A site that mixes exposed aromatic rings with charged side chains poses two chemical problems at once: a binder has to cover the nonpolar surface while finding partners for any charges it shields from water. Here the site belonged to a DUF2271 domain-containing protein, and the binder was a helical miniprotein of 71 residues. All structures and binding outcomes described here were predicted by a model, not measured.

Target sequence: MRVTLTIALSGLLATSPAYATTLDINVEVPKLNVAEYHRPYVAVWLEGADQKVAASLAVWYQQTGNSEGHGTKWLPDLRQWWRKSGRELKVPVDGVTGPTKPAGTHALSFTDKQPALKSLAPGNYTLVVEAVREVGGRELLKVPFTWPATAPQSGKAQGSTELGLVTLSAKP

Starting binder: SERERRIEALWAIIQMLYEMILAIDDEAEDIARKGEPGDPEVERKLAEKAKVEQELWAILYAVRRELKKAQ

Structure prediction before any mutation:
Amino acid sequence: MRVTLTIALSGLLATSPAYATTLDINVEVPKLNVAEYHRPYVAVWLEGADQKVAASLAVWYQQTGNSEGHGTKWLPDLRQWWRKSGRELKVPVDGVTGPTKPAGTHALSFTDKQPALKSLAPGNYTLVVEAVREVGGRELLKVPFTWPATAPQSGKAQGSTELGLVTLSAKP
Amino acid sequence: SERERRIEALWAIIQMLYEMILAIDDEAEDIARKGEPGDPEVERKLAEKAKVEQELWAILYAVRRELKKAQ
Repeated sequence: MRVTLTIALSGLLATSPAYATTLDINVEVPKLNVAEYHRPYVAVWLEGADQKVAASLAVWYQQTGNSEGHGTKWLPDLRQWWRKSGRELKVPVDGVTGPTKPAGTHALSFTDKQPALKSLAPGNYTLVVEAVREVGGRELLKVPFTWPATAPQSGKAQGSTELGLVTLSAKP
Repeated sequence: SERERRIEALWAIIQMLYEMILAIDDEAEDIARKGEPGDPEVERKLAEKAKVEQELWAILYAVRRELKKAQ
């Protein structure tokens, strides 16, 4: 009479692999040749199908005071971000808020295990990137995607004024 | 001082303009949520809100420039 160890091994083989699906975002801050250049404030977030904020990913703002006052006072210039979530946030927020960025492409990388995404329900989402520059303009870009990724996905949006190329890649 | 009073007045105006812009954004969202996409009346109301907001935004940046001069 054989009592088999197969049940324990089958249990190990039957455990679902942890999906380590990733979300990789690139945000280009364009090089602008203007008389008075200030680095933009930028907000990056995800919206659900209901167009409500599902996750806040980044907010780049001047974190110290200057001759115009403390940098937090200008956060309402990010009008859509401010209306949808920003006015209710107590900045700074670890993992979300940071300094303004120079011209160039800046990467944001997340997994489904990280706080920004670990509670994100399966569904259709939109990446939203909003930029605003003192003595400049405002621009908002949207990239639709599905989460979690069951196959590699990519998307992009090309800015024309305050943003350059925004790309998104979601991988299982 | 007179400079300090002017700076405080300019900040109060800026805060008021931000609140007005926020109120217009809330009204526009409510109109869009309750209306049918493509309805000419909804589109007209949204265009009116956008025009007023654009004008407030221009005033906000003008006041912000005055604040920079005063500081």

Each trial was made from, and compared with, the current lead, initially the starting binder. Mutations always refer to binder residues.

The first trial, Trp11Arg, had a negative predicted effect. In the binder's first helix, Trp11 had rested against target Lys73 and Trp74. The variant could not be placed reliably, perhaps because it traded a broad ring for a positive charge beside a lysine.

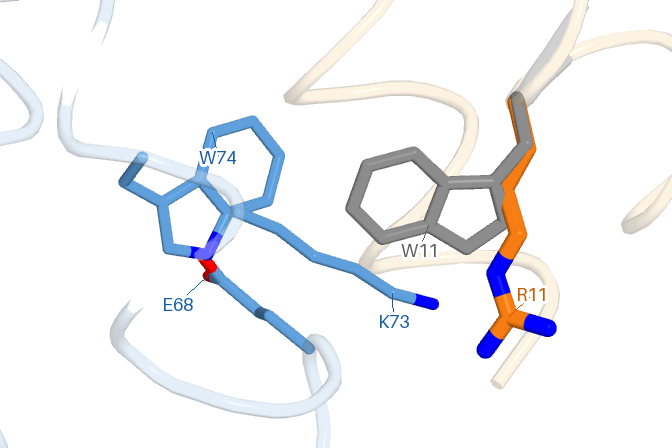
Trp11Arg superimposed on the earlier pose, with the old side chain gray, the new one orange, and target Glu68, Lys73 and Trp74 blue. The close-ups each come from a single predicted structure, whose polar contacts are dashed; the text counts only contacts that most of the models share.

Glu53Trp, in the second helix, left the modelled interaction about the same. The glutamate had no steady partner, and the tryptophan only grazed target Arg79. Contacts elsewhere were both gained and lost, and the mutation was not kept.

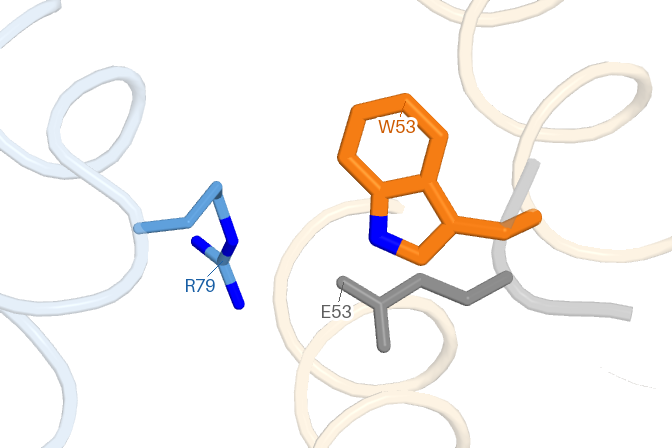
Glu53Trp beside target Arg79.

Leu22Tyr was computed to be roughly neutral. The first-helix leucine had touched target Arg83 and Arg87. Tyrosine kept both, reached target Arg79 and Trp82, and hydrogen-bonded to the backbone of target Pro76. The extra contacts brought no clear benefit, so leucine stayed.

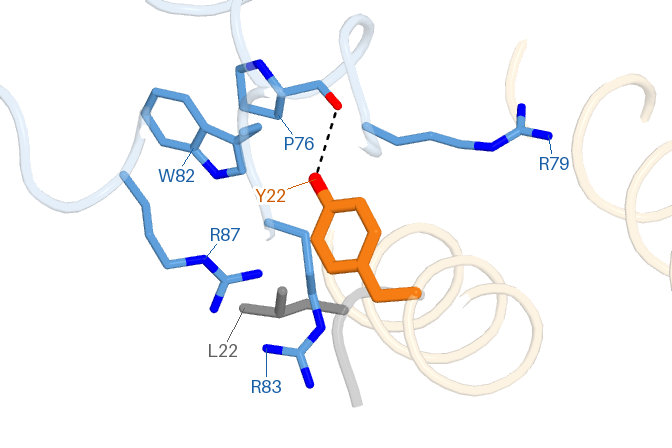
Leu22Tyr among target Pro76, Arg79, Trp82, Arg83 and Arg87.

With Asp26Glu the modelled interface improved, and this variant became the current lead. Both acids formed a salt bridge from the first helix to target Arg87, but glutamate also lay against target Arg83. Its additional methylene probably supplied useful reach while preserving the charge.

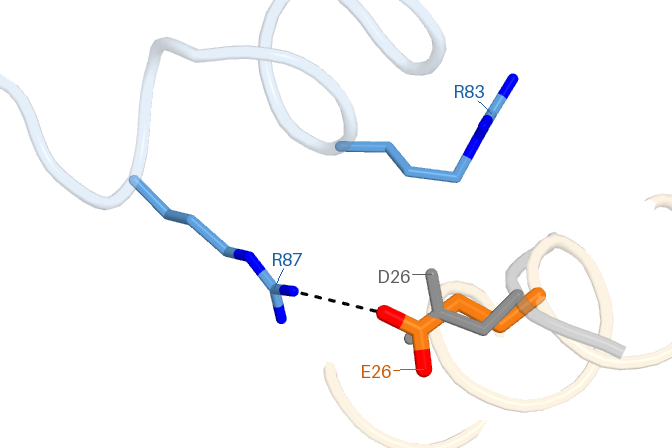
Asp26Glu with target Arg83 and Arg87.

Gln71Asn made little predicted difference and was set aside. At the binder's C-terminus, glutamine had hydrogen-bonded to the backbone of target Ser67 and touched target Glu68. The shorter asparagine held no steady contact, suggesting that these interactions mattered little.

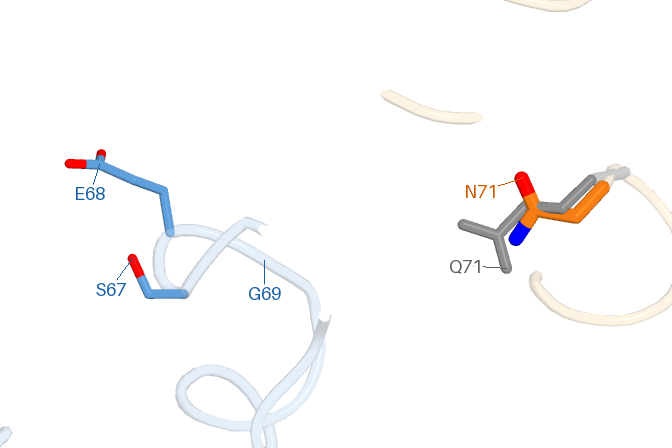
Gln71Asn with target Ser67, Glu68 and Gly69.

Arg64Phe was computed to be strongly unfavorable. From the second helix, arginine had lain against target Trp74 and formed a salt bridge with target Asp77. Phenylalanine offered a ring but no charge to pair with the acid, and no dependable binding arrangement emerged.

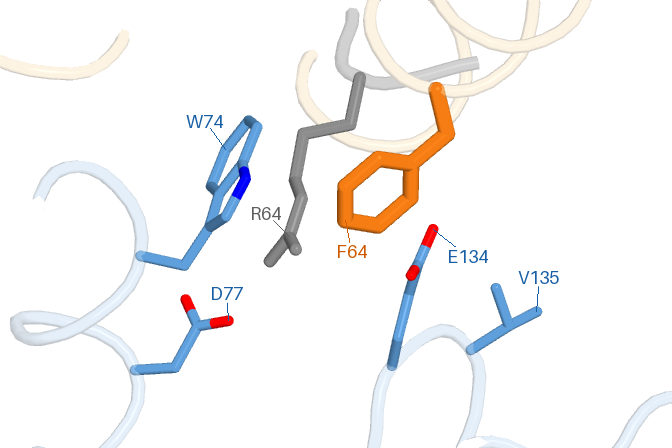
Arg64Phe superimposed on the earlier pose, with target Trp74, Asp77, Glu134 and Val135.

Arg64Asn made the modelled interaction much weaker, again leaving the binder's placement uncertain. Asparagine is polar, but short and neutral. Together, the two replacements suggested that neither bulk nor polarity alone could stand in for arginine's long, charged side chain.

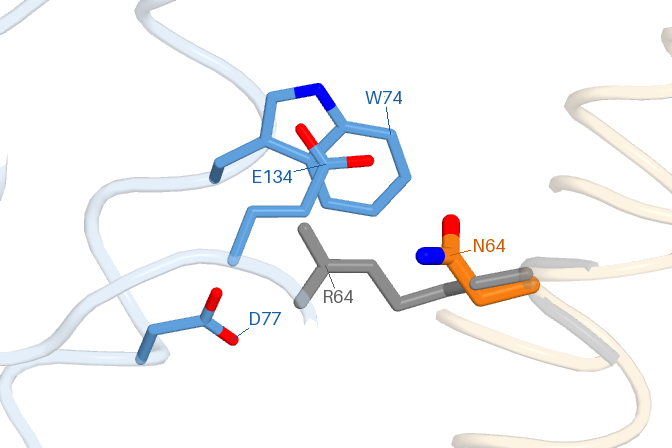
Arg64Asn superimposed on the earlier pose, with target Trp74, Asp77 and Glu134.

The predicted effect of Tyr18Met was strongly negative. This first-helix tyrosine had covered target Pro76 and hydrogen-bonded to target Asp77. Flexible methionine has neither a ring nor a hydrogen-bond donor, which may explain why the variant had no convincing position on the target.

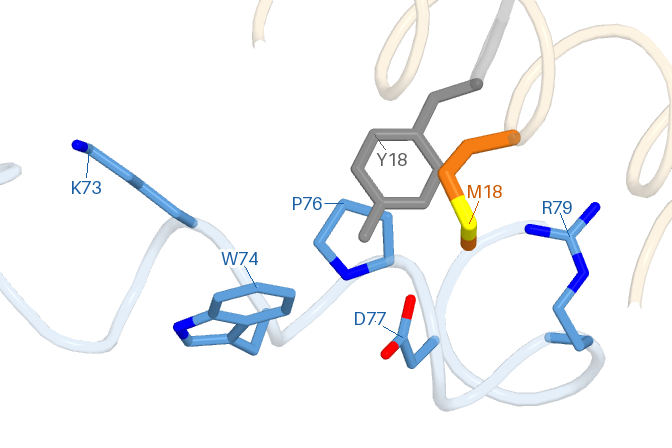
Tyr18Met with target Lys73, Trp74, Pro76, Asp77 and Arg79.

Asp25Tyr and Tyr61Ile, made together, gave a design far superior by the score, which became the current lead. In the first helix, Asp25 had only brushed target Arg79 and Arg83, whereas tyrosine fitted against target Arg79, Gln80 and Arg138 and hydrogen-bonded to the last. In the second helix, Tyr61 had scarcely reached target Asp77 and Val132, whereas isoleucine made a nonpolar contact with target Val135.

Binder Trp57 also gained contact with target Val132 and a hydrogen bond to the backbone of target Gly136. Closer engagement of this part of the target plausibly helped, but neither mutation was tested alone, so the credit could not be divided.

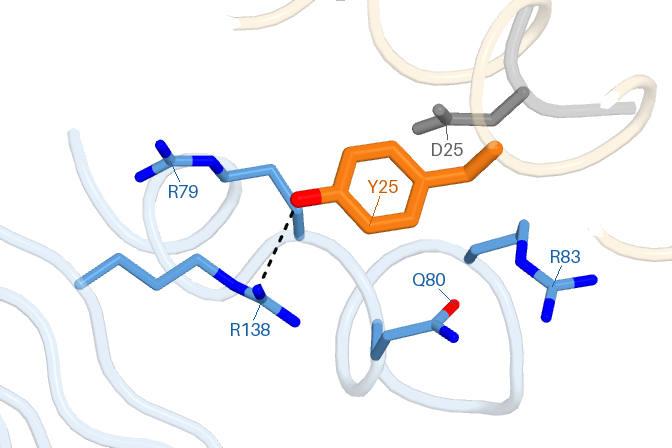
Asp25Tyr with target Arg79, Gln80, Arg83 and Arg138.

Tyr18Trp strengthened the modelled interaction and was carried forward. Tryptophan retained the contact with target Pro76 and the hydrogen bond to target Asp77, while its packing shifted from that acid to target Trp74. The larger ring seemed to cover more nonpolar surface while still offering a donor, its indole NH. Elsewhere, binder Glu29 and Arg65 gained salt bridges to target Lys84 and Glu36, respectively.

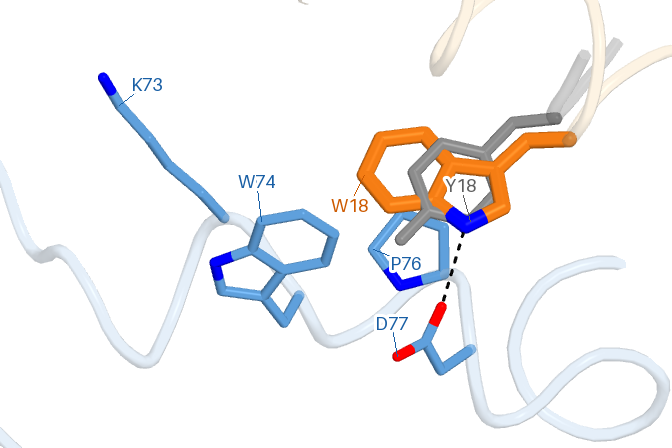
Tyr18Trp with target Lys73, Trp74, Pro76 and Asp77.

With Trp18Arg, the modelled interface deteriorated sharply. The ring that had covered target Trp74 and Pro76 was gone, and the complex could not be modelled with confidence. Arginine could in principle pair with target Asp77, so a donor without an aromatic ring appeared insufficient here.

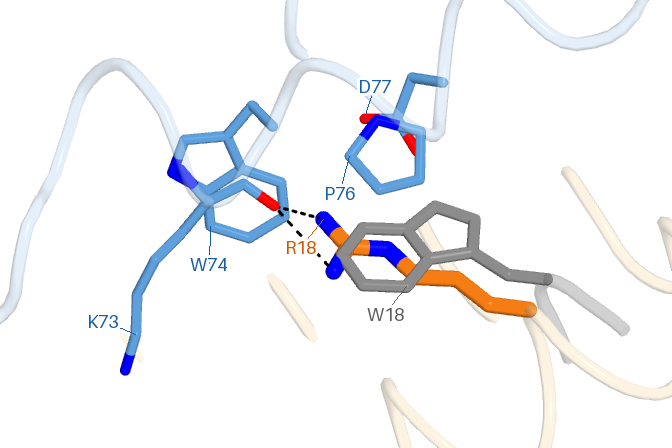
Trp18Arg with target Lys73, Trp74, Pro76 and Asp77.

Glu29Ile had a large negative predicted effect. The first-helix glutamate had formed salt bridges with target Arg83 and Lys84. Isoleucine could complement neither charge, a likely reason why no trustworthy pose was found.

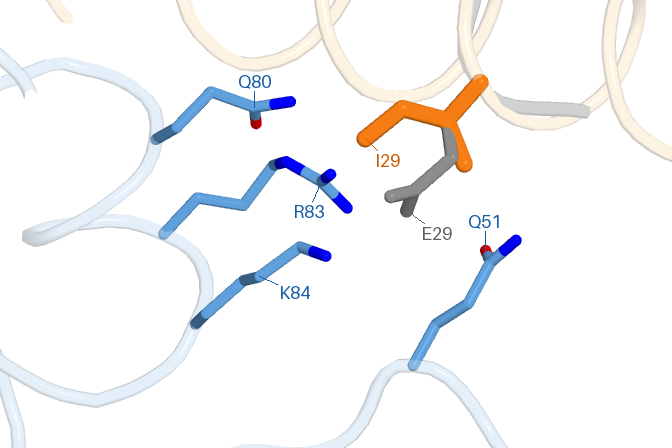
Glu29Ile superimposed on the earlier pose, with target Gln51, Gln80, Arg83 and Lys84.

Ile21His was far inferior by the score. Like isoleucine, histidine leaned on target Arg79 from the first helix, and it added hydrogen bonds to that residue and target Arg138. However, binder Tyr25 lost its packing against both arginines, and binder Glu29 lost its bridge to target Lys84. The new polar contacts may have come at the expense of more valuable ones nearby.

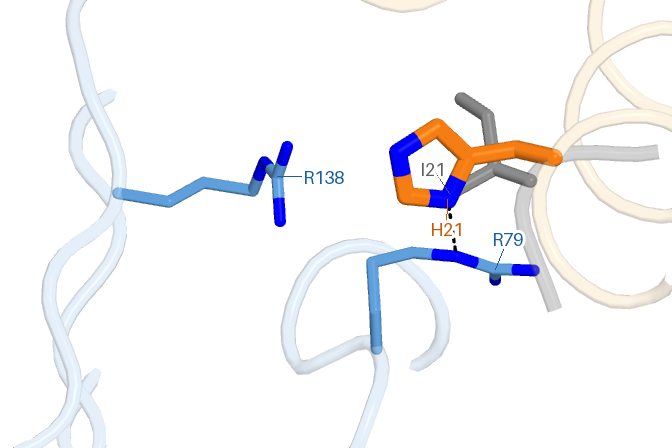
Ile21His with target Arg79 and Arg138.

Glu53Asp left the modelled interface essentially unchanged and was not adopted. In the current lead, binder Glu53 formed a salt bridge with target Arg79, and the shorter aspartate preserved it.

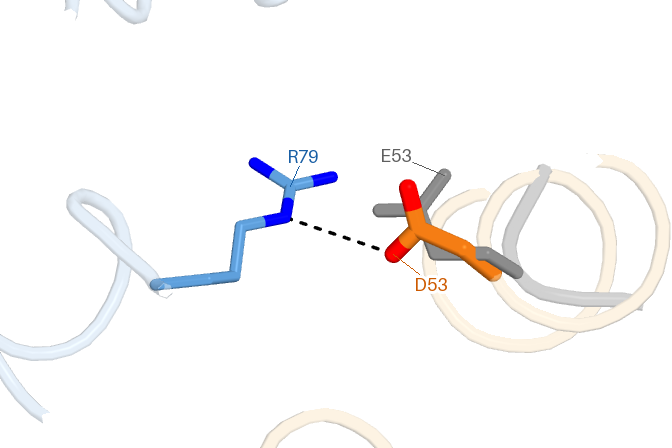
Glu53Asp beside target Arg79.

Lys68Glu was computed to be highly unfavorable. Near the end of the second helix, lysine had no persistent target contact, but glutamate brought a negative charge close to target Glu134. Repulsion was a plausible cause, although binder Glu29 and Arg65 also lost their respective contacts with target Lys84 and Val135.

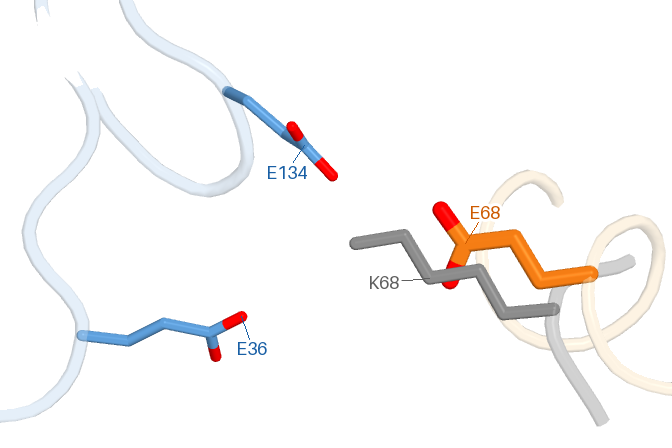
Lys68Glu with target Glu36 and Glu134.

Arg64Ile made the modelled interaction far weaker. In the current lead, arginine lay against target Trp74 and Glu134 and formed salt bridges with target Asp77 and Glu134. The variant adopted a different pose, with isoleucine against target Pro148 and Thr150. As with phenylalanine and asparagine, removing arginine appeared to remove an anchor.

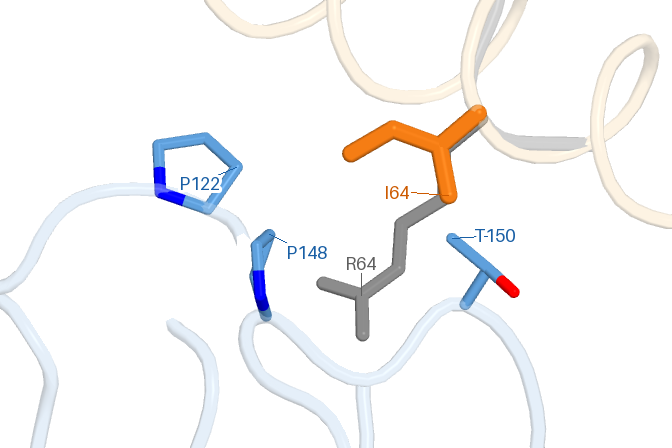
Arg64Ile with the old binder superimposed on the new pose, near target Pro122, Pro148 and Thr150.

The best design overall carried Tyr18Trp, Asp25Tyr, Asp26Glu and Tyr61Ile. It was far superior to the start by the score, and its interface was predicted with confidence.

Final binder: SERERRIEALWAIIQMLWEMILAIYEEAEDIARKGEPGDPEVERKLAEKAKVEQELWAILIAVRRELKKAQ

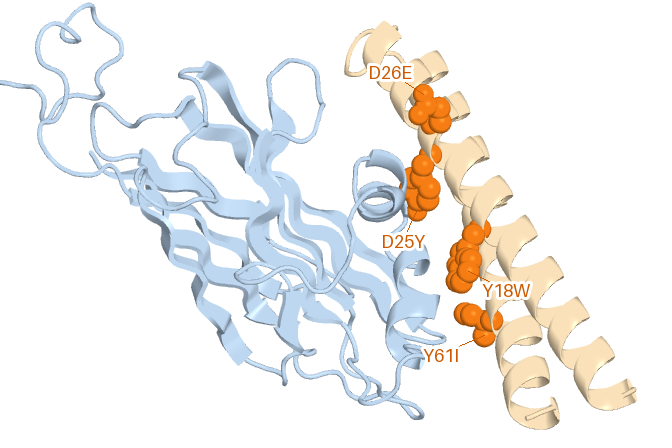
The final complex, with the target pale blue, the binder pale orange, and side chains that differ from the start as orange spheres.

Taken together, the predictions favored a binder that surrounded target Trp74 with nonpolar surface, supplied by binder Trp11, Ile14, Trp18 and Leu67, while satisfying target Asp77. That called for an aromatic hydrogen-bond donor at binder position 18, preferably tryptophan, and arginine at 64. Along target Arg79 and the nearby strands and loop, they favored binder Ile21 and the Tyr25 and Ile61 pair, alongside Trp57, which was never varied. Facing target Arg83 and Lys84, they favored glutamates at binder positions 26 and 29.

Binder positions 22, 53 and 71 tolerated the replacements tried. The predictions argued against removing the rings at binder positions 11 and 18, neutralizing 29 or 64, introducing histidine at 21, or placing an acid at 68, close to target Glu134.